Student: This site on thioredoxin mixes a tryptophan and other nonpolar side chains with acidic and small polar residues, mostly in loops. How does an antibody cover the greasy parts while satisfying groups that would otherwise face water?

The target sequence is: MSEDITSVDDQSFNSEVISCKGFVLVDFWAEWCRPCKSLMPYIEQLARDKKGKVKVCKFNVDGETDVPSKYGIQSIPTLIIFQDGKEIARKVGIINDLSSWVNNKIS

The starting antibody Fv is: VH: QVELVQSGAEVKKPGESLKISCKGSGYNFTILTIGWVRQAPGKGLEWMGIIQIRYSFIRYSPSFQGQVTISADKSISTAYLQWSSLKASDTAMYYCATNVGKHYGLFYWGQGTLVTVSS VL: DIALTQPASVSGSPGQSITISCTGTSSLMGDDGTISWYQQHPGKAPKLMIYDVSNRPSGVSNRFSGSKSGNTASLTISGLQAEDEADYYCSSYIKSEMITVFGGGTKLTVL

A model of the two together, with the target as the first chain:
């Protein structure tokens, strides 16, 4: 259980992600998505390493409709970086060197 | 408020191909997860597999892996179940069904498509 | 080996309560599995009566209730009515595998 990652859903997304000042990384995943689960340890490490600099959220798409539709989520894993409630980057599928990608986008 | 309408009954011979359909309405089709359920005459329900339309993820029951093909055409809000070569043991009622939102039960069911395969 | 076991039949009189059991392995009945119950009248598609063990969909009578203890789920129907005569199926959805398993079904007769 990672205390540094906030679980969000259709109802909490605006308050936890859009209304958050600064950088938010959102990991779109599902229980049945094996690549998503393989990515999770790296997301957890990122959340620890970037505490106070990047808020890390995870969004389980299973059973959710509004946010995935609004942001055009059509495959998972998908990572989206928001800055002050606006999407500034996204990465779809297998992600090599997550830390470098995030550092590049938040700098 | 989801409606699933299936294609009509089929009478086929062994070895013939078949593709039956399940057309959805009421909600955006791409957010649906469509399951296929078989019921042989006088028998119980058997889960065949599922397609998660938005993510193009398909999962077959181990019992039906390689026996059928599940697919969808988003442009016409339709899911499909297909056989390349029917067997007499494929004679059954076939239902499509979907869960909605974050609930895991099958809330909406099509009316069923009766497939009869006889020699 | 992946199976949900239900009694083949149960019966009761109008006004009585009956319970239908559904027993499976810990993988089917544990935290990863979610239990549903379906009613099927002859010639009709199944209807969801209970989802996630104990929840009723909108429009399902509160005479229908669900519970689970250990590896056995139960559907209880109180105040039996003639219209309750049908086949009843339990199911388990395994979230991590996206697999559904149905029980063999129980025929309820209202005498």
């Amino acid at each position: 259980m990672s205390e540094d990652i906030t679980s969000v859903d259709d109802q909490s997304f605006n308050s936890e992600v859009i209304s958050c000042k600064g950088f938010v990384l959102v990991d779109f995943w599902a229980e049945w998505c094996r690549p998503c689960k393989s990515l999770m340890p790296y997301i957890e490490q990122l959340a620890r390493d970037k505490k106070g600099k990047v808020k890390v959220c995870k969004f389980n798409v299973d059973g959710e409709t509004d946010v995935p539709s609004k942001y055009g989520i059509q495959s998972i894993p998908t990572l989206i970086i928001f800055q002050d409630g606006k999407e500034i980057a996204r990465k779809v599928g297998i992600i090599n060197d997550l830390s470098s990608w995030v550092n590049n986008k938040i700098s | 408020q989801v409606e699933l309408v299936q294609s009509g009954a089929e009478v086929k011979k062994p070895g013939e191909s078949l593709k039956i359909s399940c057309k959805g309405s009421g909600y955006n089709f791409t957010i649906l997860t469509i399951g296929w359920v078989r019921q042989a005459p006088g028998k119980g329900l058997e889960w065949m597999g599922i397609i998660q339309i938005r993510y193009s993820f398909i999962r077959y029951s181990p019992s039906f892996q390689g026996q059928v093909t599940i697919s969808a055409d988003k442009s016409i809000s339709t899911a499909y179940l297909q056989w390349s070569s029917l067997k007499a043991s494929d004679t059954a009622m076939y239902y499509c069904a979907t869960n909605v939102g974050k609930h895991y039960g099958l809330f909406y069911w099509g009316q069923g498509t009766l497939v009869t395969v006889s020699s | 080996d992946i199976a949900l076991t239900q009694p083949a039949s149960v019966s009761g009189s109008p006004g009585q309560s009956i319970t239908i059991s559904c027993t499976g392995t810990s993988s089917l009945m544990g935290d990863d599995g979610t239990i549903s119950w379906y009613q099927q009248h002859p010639g009709k598609a199944p209807k969801l009566m209970i989802y996630d063990v104990s929840n009723r969909p909108s429009g399902v009578s509160n005479r229908f209730s669900g519970s689970k203890s250990g590896n056995t789920a139960s559907l209880t129907i109180s105040g039996l009515q003639a219209e309750d005569e049908a086949d009843y199926y339990c199911s388990s959805y395994i979230k991590s595998e996206m697999i559904t398993v149905f029980g063999g079904g129980t025929k309820l007769t209202v005498l």

Tutor: We can compare variants to see. All the structures here are modelled, so every effect on binding is a prediction rather than a measurement. Numbering runs sequentially along each chain, without an antibody numbering scheme.

Student: What does heavy-chain Arg54→Leu, in CDR-H2, do?

Tutor: It scores below the starting design. The arginine hydrogen-bonds to target Ser69, which a leucine side chain cannot do. The variant has no reliable modelled pose, though, so a need for arginine's reach or polar tip is only an inference.

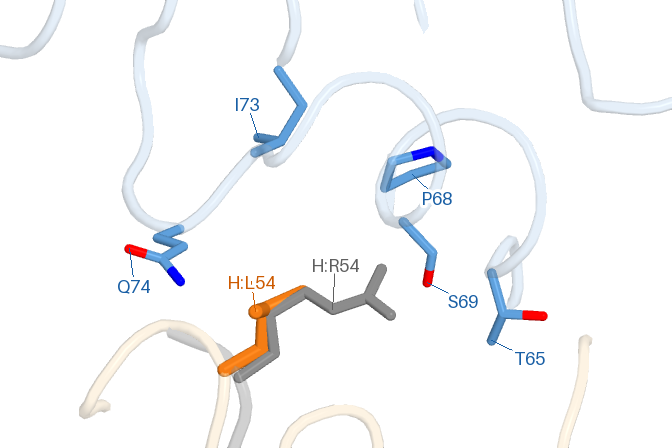
Heavy-chain Arg54→Leu, with the old side chain gray, the new one orange, and target Thr65, Pro68, Ser69, Ile73 and Gln74 blue. The close-ups each come from a single predicted structure, whose polar contacts are dashed; the text goes by what most predictions agree on, which may be fewer bonds.

Student: And heavy-chain Arg54→Ile?

Tutor: That is also disfavored by the calculation, so the starting design stays. Isoleucine branches closer to the backbone than leucine but is likewise short and nonpolar beside arginine. Its contacts are too uncertain to describe.

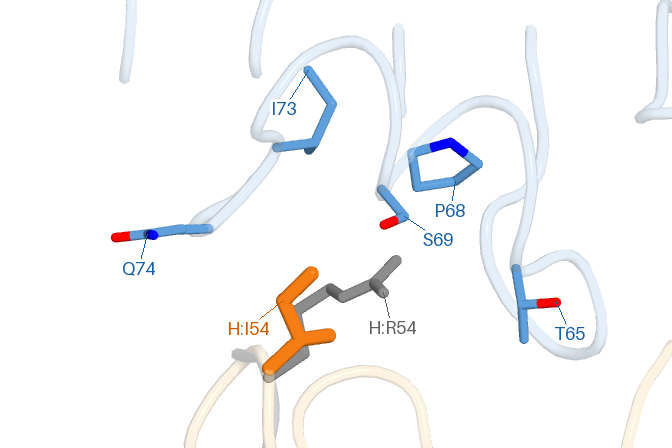
Heavy-chain Arg54→Ile beside target Pro68, Ser69 and Ile73.

Student: What about light-chain Ser96→Gly, in CDR-L3?

Tutor: The modelled interaction is essentially unchanged, and the mutation is not kept. Serine only grazes target Glu31 and Lys37, and glycine only grazes target Glu31 and Trp32, suggesting a peripheral position. Heavy-chain Gln52 also loses its contact with target Trp32, at no evident net cost.

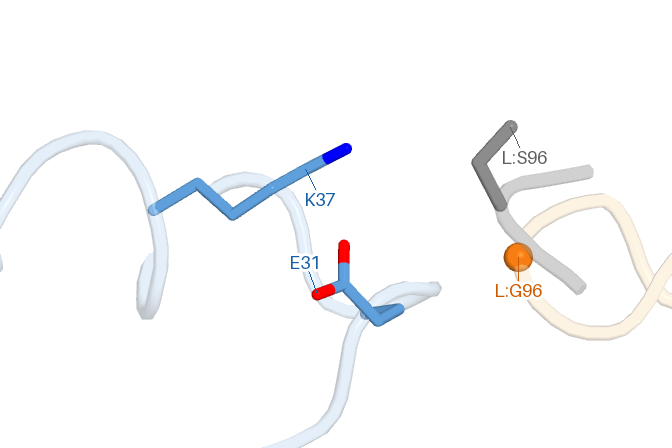
Light-chain Ser96→Gly with target Glu31 and Lys37.

Student: How does heavy-chain Gln52→Lys, in CDR-H2, fare?

Tutor: This variant is predicted to bind more tightly and becomes the best design so far. Glutamine rests against target Trp32; lysine keeps that contact and adds a salt bridge to target Asp62. Its hydrocarbon stem and charged tip plausibly suit an aromatic ring beside an acid. The gain comes although light-chain Glu97 loses its salt bridge to target Arg34.

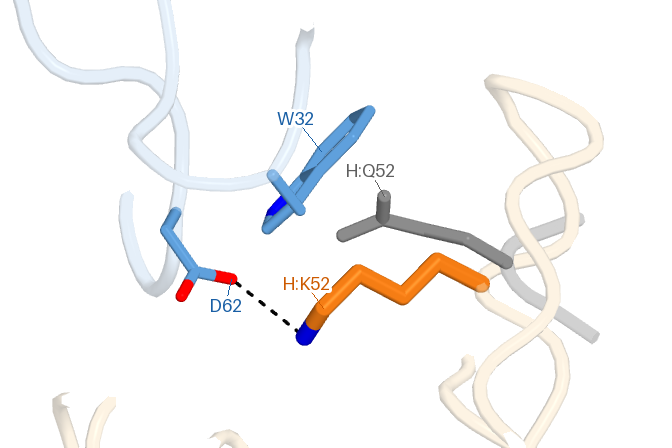
Heavy-chain Gln52→Lys with target Trp32 and Asp62.

Student: With that lysine carried forward, what happens with heavy-chain Tyr55→Leu in the same loop?

Tutor: The modelled interaction gets much weaker. Tyrosine lies against target Trp32, Val61, Gln74, Ser75 and Ile76, spanning separate loops. The leucine variant cannot be placed with confidence, but the result suggests that being hydrophobic is not enough to replace a broad ring here.

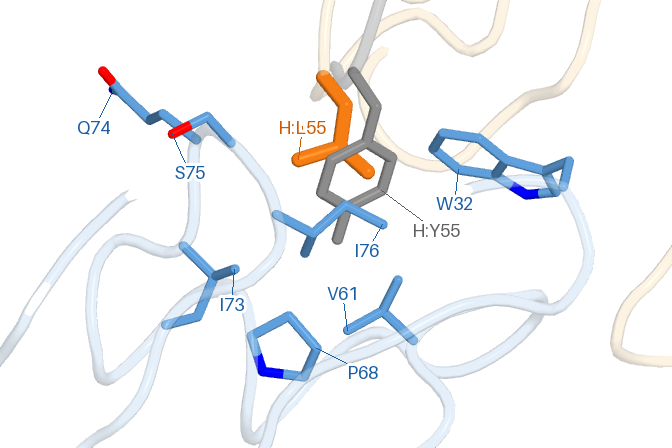
Heavy-chain Tyr55→Leu among target Trp32, Val61, Gln74, Ser75 and Ile76.

Student: And heavy-chain Phe57→Trp, also in CDR-H2?

Tutor: It scores about level with the best design so far, so phenylalanine stays. Both rings lean on target Trp32, and the larger one finds no additional partner.

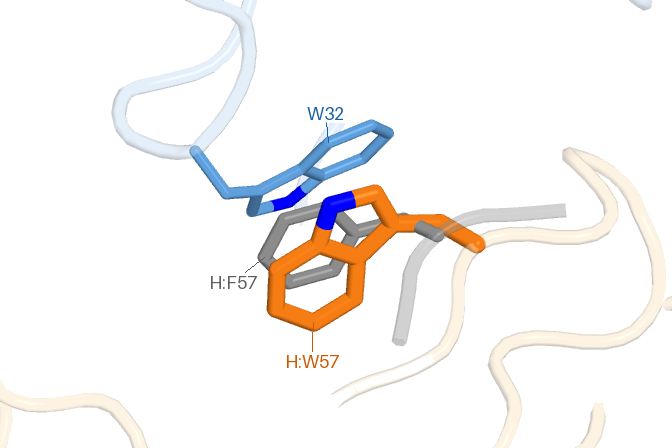
Heavy-chain Phe57→Trp next to target Trp32.

Student: In CDR-H3, what does heavy-chain Lys102→Asn do?

Tutor: It is computed to be unfavorable. In the best design so far, this lysine touches target Gly63 and Glu64 and forms a salt bridge with the latter. Shorter, neutral asparagine cannot supply that charge pairing, a likely cause, although the variant's pose is uncertain.

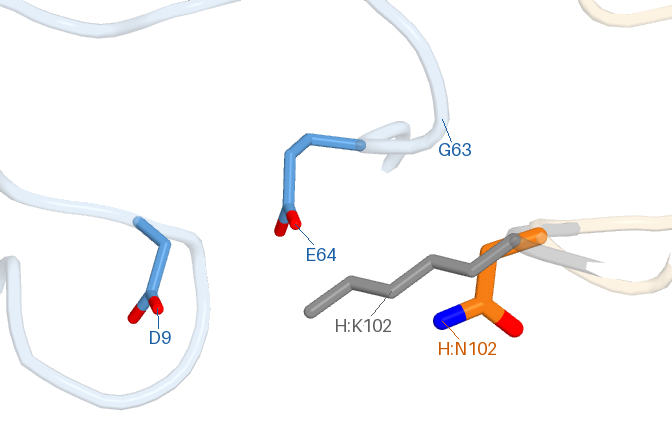
Heavy-chain Lys102→Asn with target Asp9, Gly63 and Glu64.

Student: What about heavy-chain Arg54→Lys?

Tutor: The variant is predicted to bind more weakly. Arginine here sits against target Pro68 and hydrogen-bonds to target Ser69, while lysine yields no dependable geometry. Since both are positive, charge alone seems insufficient; arginine's flat guanidinium group may matter.

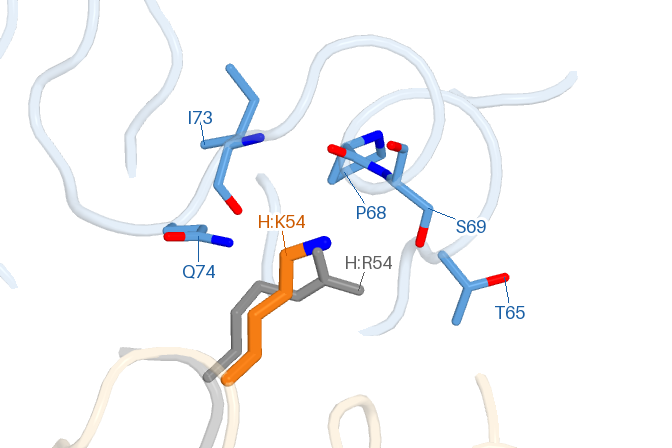
Heavy-chain Arg54→Lys near target Pro68, Ser69 and Ile73.

Student: How does heavy-chain Tyr55→Gly compare?

Tutor: It scores far below the best design so far. Glycine removes the whole side chain that reaches from target Trp32 and Val61 to the target loop around Ser75. That presumably leaves the patch uncovered and may loosen CDR-H2, but the model settles on no trustworthy arrangement.

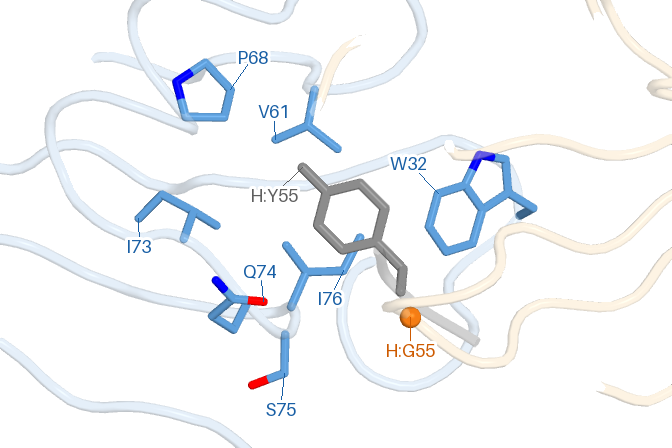
Heavy-chain Tyr55→Gly, laid onto the earlier design's pose, with target Trp32, Val61, Gln74, Ser75 and Ile76.

Student: What comes of heavy-chain Ile31→Asp, in CDR-H1?

Tutor: It is favored by the calculation and joins heavy-chain Lys52 in the best design so far. Both isoleucine and aspartate touch target Thr65, and heavy-chain Arg54 loses its hydrogen bond to target Ser69, so the contacts do not explain the gain. That particular hydrogen bond appears dispensable.

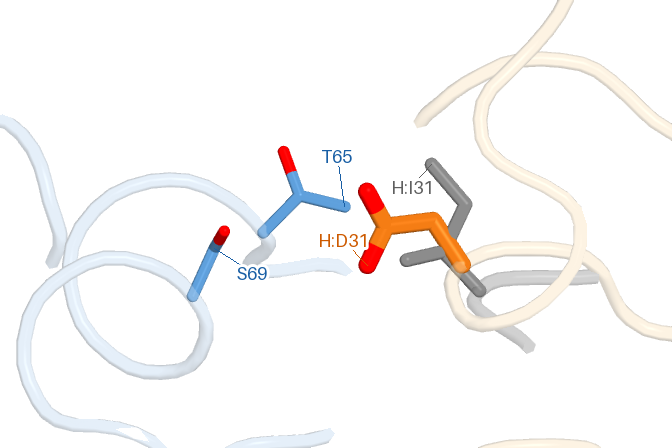
Heavy-chain Ile31→Asp with target Thr65 and Ser69.

Student: On that background, what does heavy-chain Tyr55→Ala do?

Tutor: It is strongly disfavored by the calculation. Tyrosine still contacts target Trp32, Val61, Gln74, Ser75 and Ile76, and a methyl group could hardly span them. The variant's placement is unresolved, but alanine, glycine and leucine together point to a need for the large aromatic side chain.

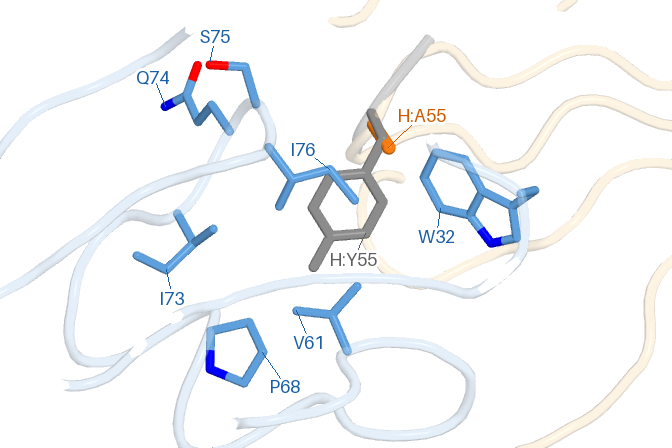
Heavy-chain Tyr55→Ala, superimposed on the earlier design's pose, with target Trp32, Val61, Gln74, Ser75 and Ile76.

Student: And heavy-chain Lys102→Asn, now alongside heavy-chain Asp31?

Tutor: Again the modelled interaction gets weaker. This time the new contacts can be read: asparagine still touches target Gly63 but loses both the contact and the salt bridge with target Glu64. That supports the inference that lysine's value lies in reaching the acid.

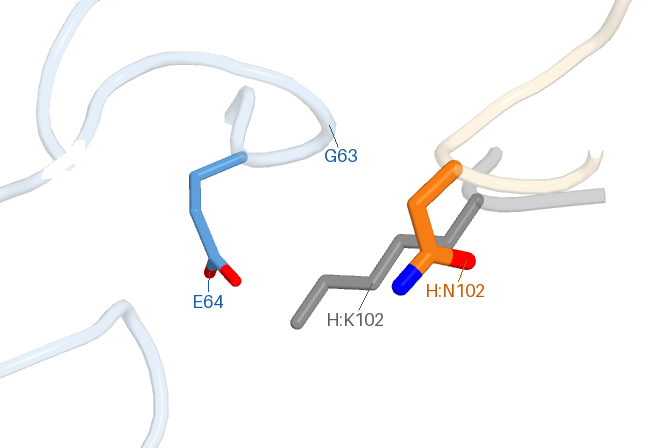
Heavy-chain Lys102→Asn beside target Gly63 and Glu64.

Student: What happens with heavy-chain Arg54→Asn?

Tutor: This variant is predicted to bind much more weakly. Arginine now lies along target Pro68, Ser69 and Ile73 and hydrogen-bonds to that isoleucine's backbone. Asparagine can form hydrogen bonds too but may be too short to cover this stretch. Without a credible pose, that remains tentative.

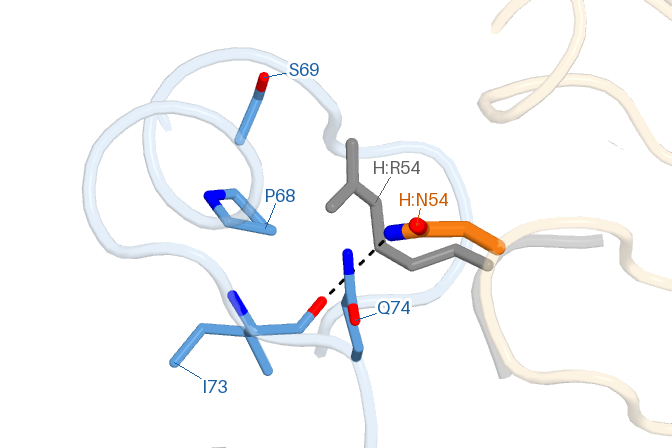
Heavy-chain Arg54→Asn with target Pro68, Ser69, Ile73 and Gln74.

Student: How about heavy-chain Phe57→Ser?

Tutor: It scores above the best design so far and is carried forward. Serine still touches target Trp32, and hydrogen bonds appear elsewhere: heavy-chain Arg59 to the backbone of target Trp32, and heavy-chain Tyr104 to target Asp62. A small residue may let these side chains settle closer. Since tryptophan made no real difference here, aromatic bulk seems unnecessary.

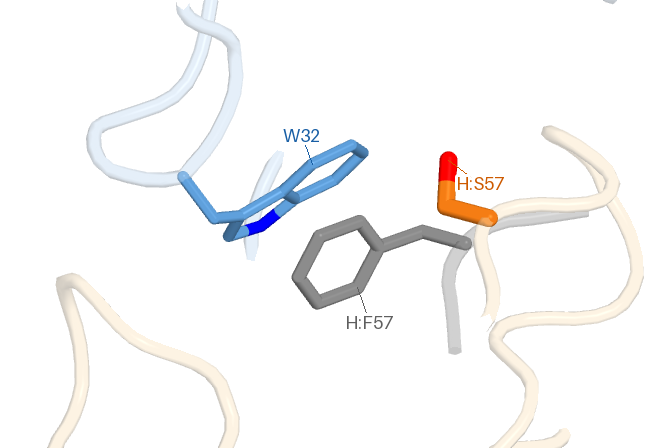
Heavy-chain Phe57→Ser next to target Trp32.

Student: And heavy-chain Arg54→Phe?

Tutor: It is computed to be highly unfavorable. Phenylalanine contacts target Pro68 and Ser69 just as arginine does, but the surroundings change. Heavy-chain Tyr55 loses contact with target Ile73, heavy-chain Arg59 loses its hydrogen bond to the target Trp32 backbone, and light-chain Asp32 comes close to target Glu31, another negative charge. Arginine may therefore help position the wider interface.

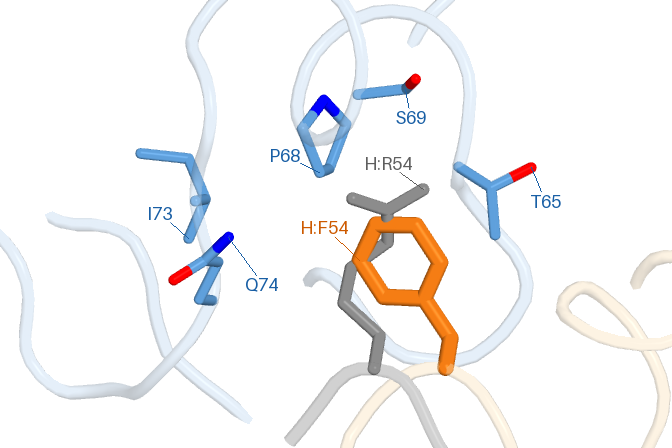
Heavy-chain Arg54→Phe near target Pro68, Ser69 and Ile73.

Student: Which design is best overall?

Tutor: The one combining heavy-chain Ile31→Asp, Gln52→Lys and Phe57→Ser. It scores far above the start, and its interface is predicted with confidence.

Its sequence is: VH: QVELVQSGAEVKKPGESLKISCKGSGYNFTDLTIGWVRQAPGKGLEWMGIIKIRYSSIRYSPSFQGQVTISADKSISTAYLQWSSLKASDTAMYYCATNVGKHYGLFYWGQGTLVTVSS VL: DIALTQPASVSGSPGQSITISCTGTSSLMGDDGTISWYQQHPGKAPKLMIYDVSNRPSGVSNRFSGSKSGNTASLTISGLQAEDEADYYCSSYIKSEMITVFGGGTKLTVL

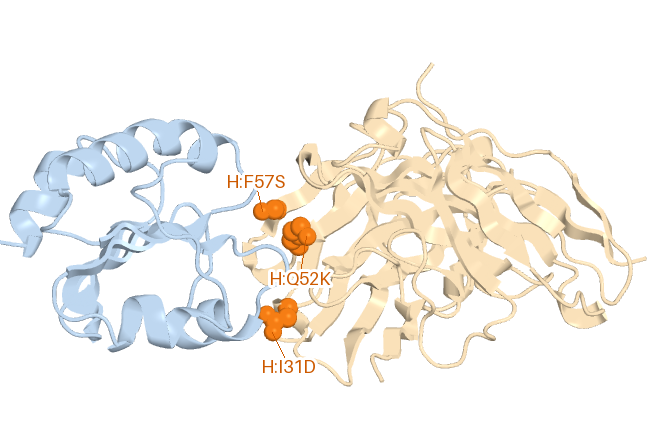
The whole final complex, with thioredoxin pale blue, the antibody pale orange, and the side chains that differ from the start as orange spheres.

Student: So what does this target want from a binder?

Tutor: The predictions favor an interface carried mainly by the heavy chain. At its center, heavy-chain Tyr55 spreads a broad ring over target Trp32, Val61, Ile73 and Gln74, while heavy-chain Arg54 lies along target Pro68 and Ser69. Light-chain Met98 adds contact with target Trp32.

They also favor long, positive side chains facing the acidic loop: heavy-chain Lys52 for target Asp62 and heavy-chain Lys102 for target Glu64. Small serine is preferred at heavy-chain position 57, accompanied by hydrogen bonds from heavy-chain Arg59 and Tyr104. Aspartate is preferred to isoleucine at heavy-chain position 31, for reasons that remain unclear.

On the heavy chain, the predictions argue against shrinking Tyr55, trading Lys102 for a short neutral residue, or replacing Arg54, even with another positive side chain.